Nanobody variants against the putative transcriptional regulator AlpA

The site on AlpA, a putative DNA-binding regulator from Pseudomonadota, posed a problem of mixed chemistry. Exposed tryptophan, isoleucine and proline lay among lysines, arginines and small hydroxyl side chains, so a binder had to cover nonpolar surface while leaving polar groups with water or a partner. All structures and binding outcomes here were computed, and none was measured.

Target sequence: MQPNAIPITGFLRQAQLLGNPKAEPPIAGILPIGASTLWRWIADKKFPKPLKLSQRVTAWKCEDIRAWMDAQEAAE

Starting nanobody, 116 residues: EVQLVESGGGLVQPGRSLTLSCAASGFTIDDYFMGWYRQAPGKQRELVAAILDDMTYAADSVKGRFTISRDNAKNSIYLQMNSLRPEDTALYYCAATDLEYYETYWGQGTQVTVSS

Backbone model:
Amino acid sequence: MQPNAIPITGFLRQAQLLGNPKAEPPIAGILPIGASTLWRWIADKKFPKPLKLSQRVTAWKCEDIRAWMDAQEAAE
Amino acid sequence: EVQLVESGGGLVQPGRSLTLSCAASGFTIDDYFMGWYRQAPGKQRELVAAILDDMTYAADSVKGRFTISRDNAKNSIYLQMNSLRPEDTALYYCAATDLEYYETYWGQGTQVTVSS
């Protein structure tokens, strides 16, 4: 199953990016990576920095994820 | 001067628990990517657990056993290590990464040894 389409605007949380392959039925993430890769990429400047929307909500702008994905595709 | 000081390591029997502490000085940890790494002899340093704002991460090898937490008032992070196994034996490092400039500050490490 291809990843879910990214909304034009709004925010995405980690669970939406990674999905849950162990769920029943499996929940596909927007990105084909696991948590270990995501967290290493954040630390290594290989993925957009998330935004702190409140003390309890950290998320990524849909535009930033789309731009990141477009940049990966162009580098092909 | 920026410093990270780890404490709480030691020699413990398998199945027991330890709590590691990392106190930061010279900067506030509030907006940093804070992580616990470990390095066993002859192995590469690996990210074990991390915390950024309200999000946390634990490596699959320790998931369900290790929990990272942060206390901004004490400018410290902690690693609660439960159900310790011999393969958890390593030098554990605290690290702080600035996501604006991507500078990483490292502590000197605290040894954890799990042995009968």
């Amino acid at each position: 199953m291809q990843p879910n389409a990214i909304p034009i605007t709004g925010f995405l949380r980690q669970a939406q990016l990674l999905g849950n392959p162990k769920a029943e039925p499996p929940i596909a993430g927007i990105l084909p990576i696991g948590a270990s890769t995501l967290w290493r990429w954040i630390a290594d400047k290989k993925f957009p920095k998330p935004l702190k929307l409140s003390q309890r909500v950290t998320a990524w702008k849909c535009e930033d994820i789309r731009a990141w994905m477009d940049a990966q595709e162009a580098a092909e | 001067e920026v410093q990270l000081v780890e404490s709480g390591g030691g020699l413990v029997q398998p199945g027991r628990s330890l709590t590691l502490s990392c106190a930061a000085s010279g900067f506030t940890i509030d907006d940093y990517f804070m992580g616990w790494y470990r390095q066993a002899p002859g192995k590469q340093r690996e990210l074990v657990a991390a915390i950024l704002d309200d999000m946390t991460y634990a490596a699959d090898s320790v998931k369900g056993r290790f929990t990272i937490s942060r206390d901004n008032a004490k400018n410290s992070i902690y690693l609660q290590m439960n159900s310790l196994r011999p393969e958890d034996t390593a030098l554990y490092y605290c690290a702080a990464t600035d996501l604006e400039y991507y500078e990483t500050y490292w502590g000197q490490g605290t040894q954890v040894t799990v042995s009968s």

Numbering runs sequentially along each chain, without an antibody scheme. At the start, binder Phe33 in CDR1 and Ala50, Leu52, Met55 and Tyr57 in CDR2 surrounded target Trp39, while CDR3 lay against the stretch from target Ile42 to Lys49. A script made each variant by editing the parent sequence, meaning the best design up to that point.

Against the parent sequence, Y57L/E100S/Y102F likely lost heavily on predicted binding. Binder Tyr57 had touched target Ala35, Ser36 and Trp39, Glu100 had formed a salt bridge with target Lys49, and Tyr102 had rested on target Ala43 through Lys45. The edits removed a ring, a charge and a hydroxyl, but without a reliable pose the cause stayed unclear.

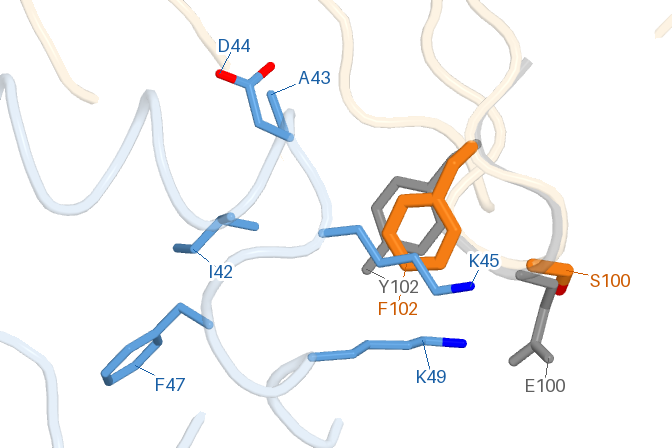
Y102F and E100S near target Ala43, Lys45 and Lys49, with old side chains gray, new ones orange and target residues blue. These views use one predicted model apiece and draw its polar contacts as dashes; the text goes by what most predictions agree on, which may be fewer bonds.

D31E/M55Y/Y102N was expected to lower affinity sharply. Binder Met55 had fitted among target Trp39, Pro50, Thr58 and Trp60, where a rigid tyrosine may have been too bulky. The other edits removed a CDR3 ring and lengthened a CDR1 acid that grazed target Lys52. The variant could not be placed with confidence.

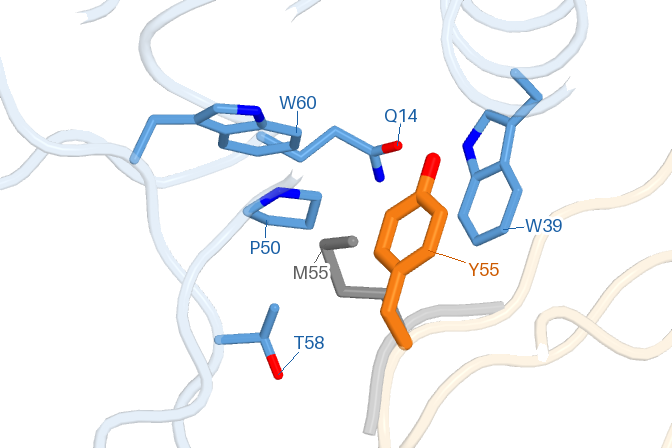
M55Y among target Trp39, Pro50, Thr58 and Trp60.

The M55L/Y57F/D98P variant was predicted to bind far less strongly than the parent sequence. Both CDR2 edits were conservative but altered side chains touching target Trp39. Binder Asp98 had no lasting contact, although proline could have reshaped CDR3. No dependable pose emerged to separate these possibilities.

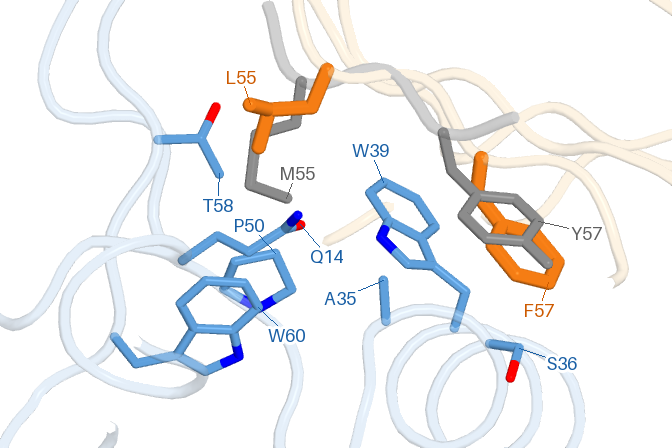
M55L and Y57F near target Ser36, Trp39 and Pro50.

A50I/T56R/E100Q likely lost to the parent sequence by a wide margin in modelled binding, and its pose was uncertain. Binder Ala50 had sat against target Trp39, perhaps leaving little room for isoleucine. Binder Arg56 added positive charge near an already basic site, and Gln100 gave up the charge paired with target Lys49.

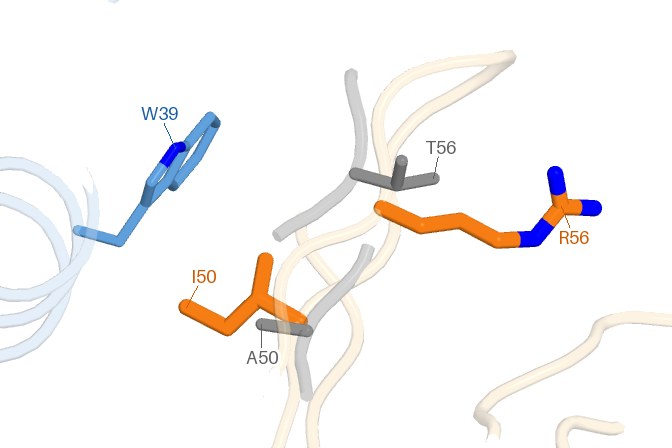
A50I and T56R beside target Trp39.

Y57N/T97L/Y102W was expected to raise affinity greatly, and it became the parent sequence. Binder Asn57 kept the tyrosine's neighbors and added a hydrogen bond to target Ser36. In CDR3, Leu97 reached target Ile42, whereas threonine had only brushed target Ala43. Binder Trp102 lay across target Lys45, Lys49 and Pro50, with a backbone hydrogen bond to Lys45; a broad indole plausibly suited the proline ring and the lysines' carbon chains.

The pose also shifted. Binder Asp31, Tyr37 and Leu47 gained contact with target Lys52, Ala43 and Trp39, respectively, while CDR2 gave up some packing against target Pro50, Lys52 and Val57. No single edit could be credited.

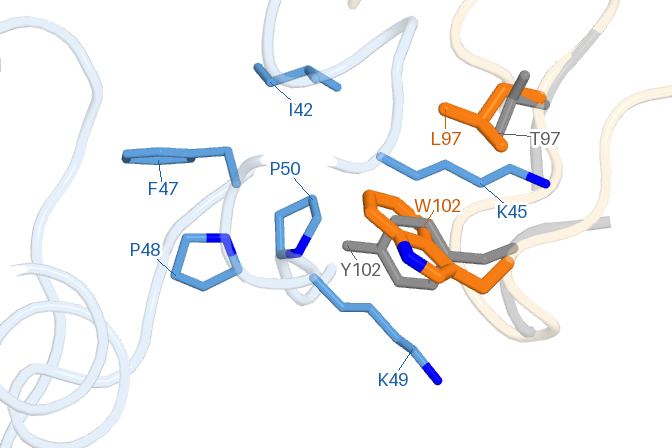
Y102W and T97L near target Ile42, Lys45, Lys49 and Pro50, with the old binder laid onto the new pose.

The I29V/N57Y/A58P variant bound far less strongly than this parent in the prediction, with no trustworthy pose. Binder Asn57 and the backbone of Ala58 had both hydrogen-bonded to target Ser36. Restoring tyrosine and introducing proline, which lacks a backbone NH, may have disrupted that arrangement. Binder Ile29 had made no consistent contact.

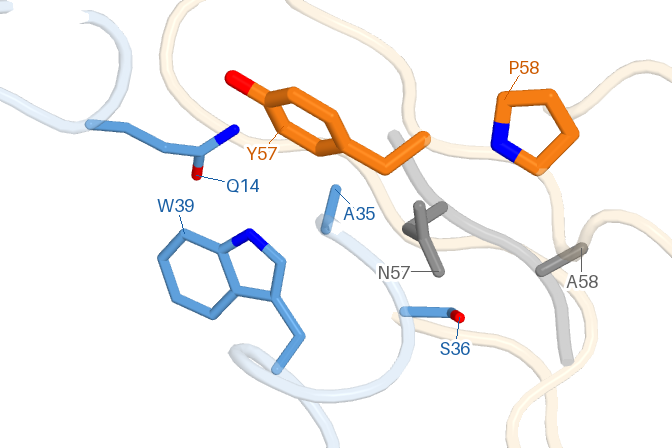
N57Y and A58P near target Ala35, Ser36 and Trp39.

Against the parent sequence, D31Y/A50I/E103Q likely lost badly on computed binding. It removed binder acids that had touched target Lys52 and skimmed target Lys45, and again enlarged binder Ala50 beside target Trp39. Crowding or weaker charge attraction was plausible, but the pose was unresolved.

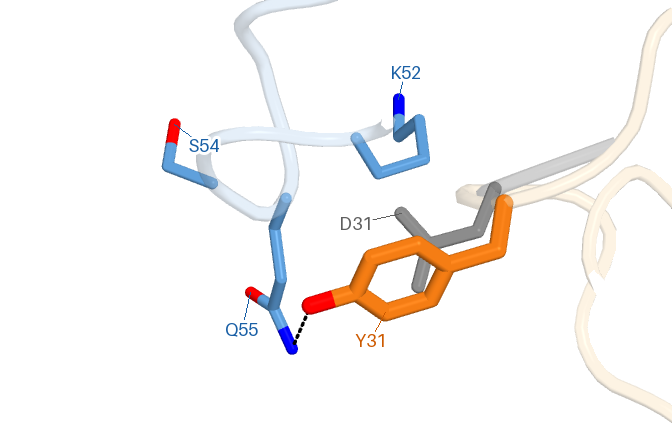
D31Y near target Lys52, Ser54 and Gln55.

D31Q/L99F/E100Y was expected to raise affinity, and all three edits were carried forward. Binder Leu99 had touched target Pro50 and Lys52; phenylalanine kept both and also reached target Ile42 and Thr58, suggesting that it filled the space better. Binder Tyr100 retained the backbone hydrogen bond to target Lys49, which needed no acidic side chain. In CDR1, Gln31 made only faint contact where aspartate had leaned on target Lys52, while binder Asp30 settled against target Gln55.

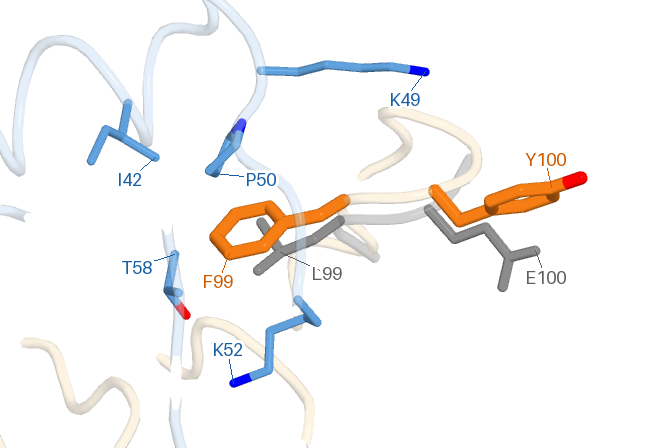
L99F and E100Y near target Ile42, Lys49, Pro50, Lys52 and Thr58.

The D30R/F33Q/M55N variant was predicted to bind much less strongly than the parent sequence and had no reliable placement. Binder Phe33 had covered target Trp39, Ile42 and Ala43, and Met55 had touched target Gln14 and Trp39. Polar amides probably covered that surface poorly, and arginine replaced an acid hydrogen-bonded to target Gln55.

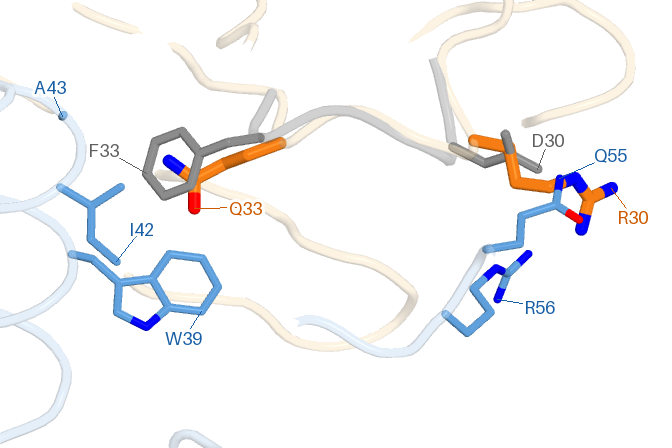
F33Q and D30R near target Trp39, Ile42, Gln55 and Arg56.

Q31D/L97D/F99L likely fell far behind the parent sequence on predicted binding. Binder Asp97 put a charge where leucine had met target Ile42, and Leu99 removed the ring touching that same residue. Burying a carboxylate is costly, which offered an explanation, though no firm pose supported it. Binder Gln31 had been only peripheral.

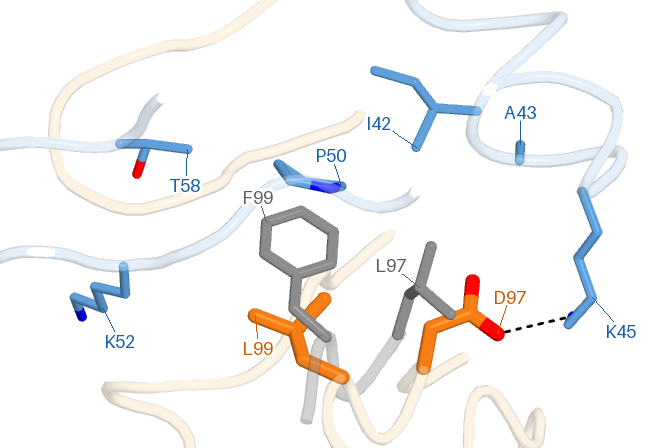
F99L and L97D near target Ile42, Pro50 and Thr58.

D30E/L52V/D53E was expected to lower affinity steeply, and the binder's position became uncertain. Binder Asp53 had formed a salt bridge with target Lys52 and hydrogen bonds to the backbone and side chain of target Thr58. Such bonds depend on reach, so lengthening this acid or binder Asp30 may have misaligned them. Valine also shortened binder Leu52, which had touched target Trp39 and Thr58.

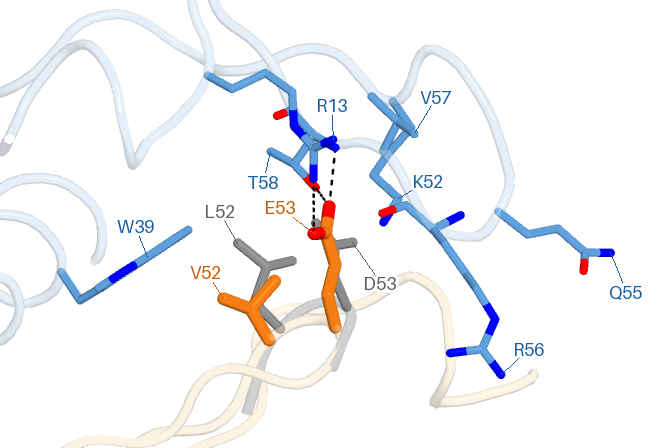
D53E and L52V near target Trp39, Lys52, Arg56 and Thr58.

The Q31D/N57Y/F99L variant was modelled as binding far less strongly than the parent sequence. Binder Tyr57 lacked the hydrogen bond to target Ser36 and the contact with target Ala35, and Leu99 no longer reached target Ile42 or Thr58. Binder Asp30, Tyr37 and Lys63 also lost contacts. Renewed packing of binder Asp31 against target Lys52 evidently did not compensate.

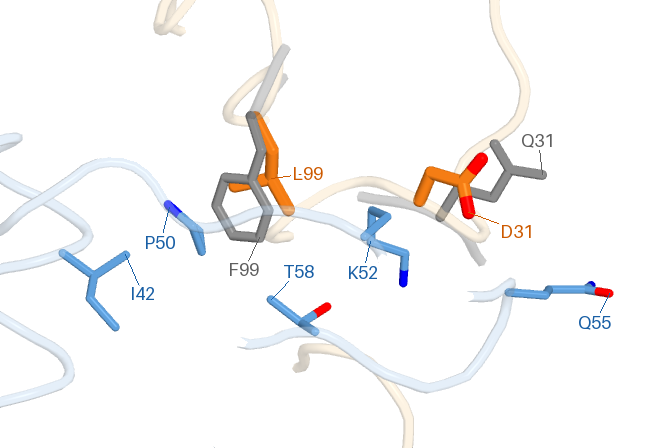
F99L and Q31D near target Ile42, Pro50, Lys52 and Gln55.

Against the parent sequence, D30S/I51V/F99I likely lost on computed binding. Binder Ile99 kept only target Pro50, and Ser30 lost the hydrogen bond to target Gln55. Binder Val51, like isoleucine, scarcely met target Trp39. Target Ser36 gained a hydrogen bond from binder Asp60 but lost packing with binder Asn57. The smaller side chains seemed to cover the site less completely.

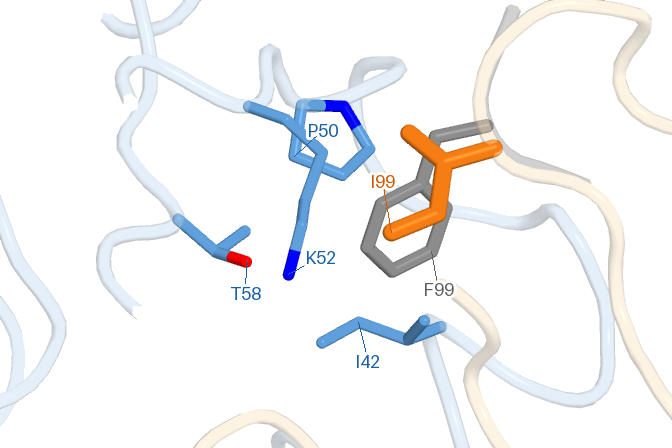
F99I among target Ile42, Pro50, Lys52 and Thr58.

F33W/I51K/Y100A was expected to lower affinity greatly. Despite its size, binder Trp33 lost contact with target Ile42, and Ala100 lost the backbone hydrogen bond to target Lys49. Binder Lys51 remained marginal to the interface, though its charge may have unsettled CDR2. Packing against target Gln55 and Ser36 also diminished.

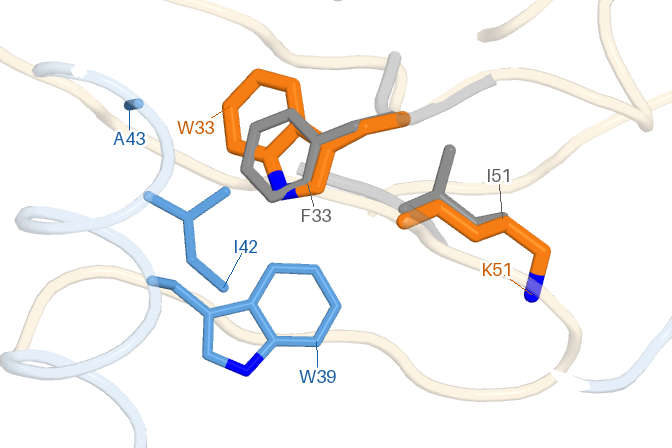
F33W and I51K near target Trp39, Ile42 and Ala43.

The F99L/Y100E/T104D variant was predicted to bind less strongly than the parent sequence. Binder Leu99 touched only target Pro50, while Glu100 preserved the backbone bond to target Lys49. Binder Asp104 gained a salt bridge with target Lys45 and Trp102 reached target Ile42, but these additions apparently did not make up for the rings removed.

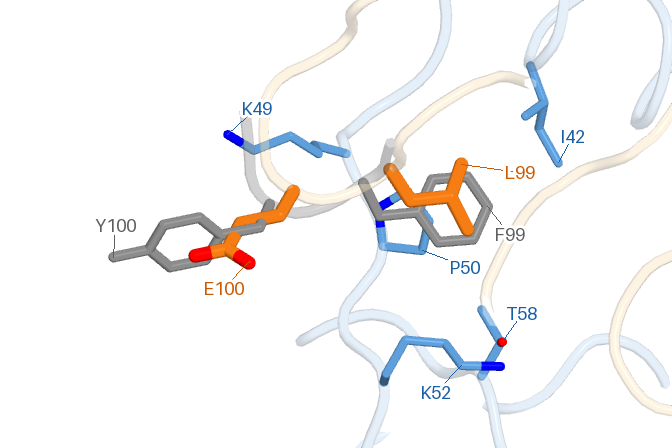
F99L and Y100E near target Ile42, Lys49, Pro50 and Lys52.

D30G/N57R/L97V likely lost heavily to the parent sequence on modelled binding. It removed the binder side chains hydrogen-bonded to target Gln55 and Ser36 and shortened the leucine against target Ile42. Arginine may also have been too long for the asparagine's place, but no convincing pose was available to check.

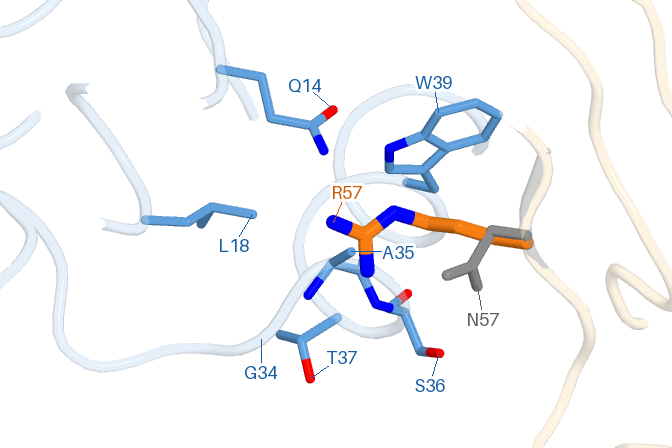
N57R near target Ala35, Ser36 and Trp39.

The best design overall combined Y57N/T97L/Y102W with D31Q/L99F/E100Y. It was predicted to bind far better than the starting nanobody, with moderate confidence in its interface.

Final sequence: EVQLVESGGGLVQPGRSLTLSCAASGFTIDQYFMGWYRQAPGKQRELVAAILDDMTNAADSVKGRFTISRDNAKNSIYLQMNSLRPEDTALYYCAALDFYYWETYWGQGTQVTVSS

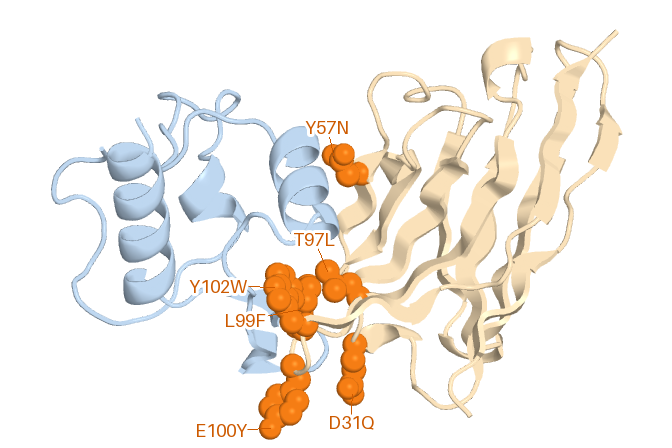
The final complex, with the target pale blue, the binder pale orange and side chains that differ from the start as orange spheres.

The predictions favored close nonpolar cover of target Trp39 by binder Phe33, a small Ala50, Leu52 and a flexible Met55. In CDR3 they favored Leu97 against target Ile42, an aromatic Phe99 spanning target Ile42, Pro50, Lys52 and Thr58, and Trp102 over target Lys45, Lys49 and Pro50. Binder position 100 held target Lys49 through a backbone bond. Short polar side chains suited the edges, with binder Asn57 at target Ser36, Asp30 at target Gln55, Asp53 at target Lys52 and Thr58, and Asp54 at target Arg56.

The predictions disfavored variants that enlarged binder positions 33, 50 or 55, made 33, 55 or 97 polar, replaced Phe99 with an aliphatic residue, or lengthened the short hydrogen-bonding side chains. Because the edits always came in groups, each of these preferences remained an inference.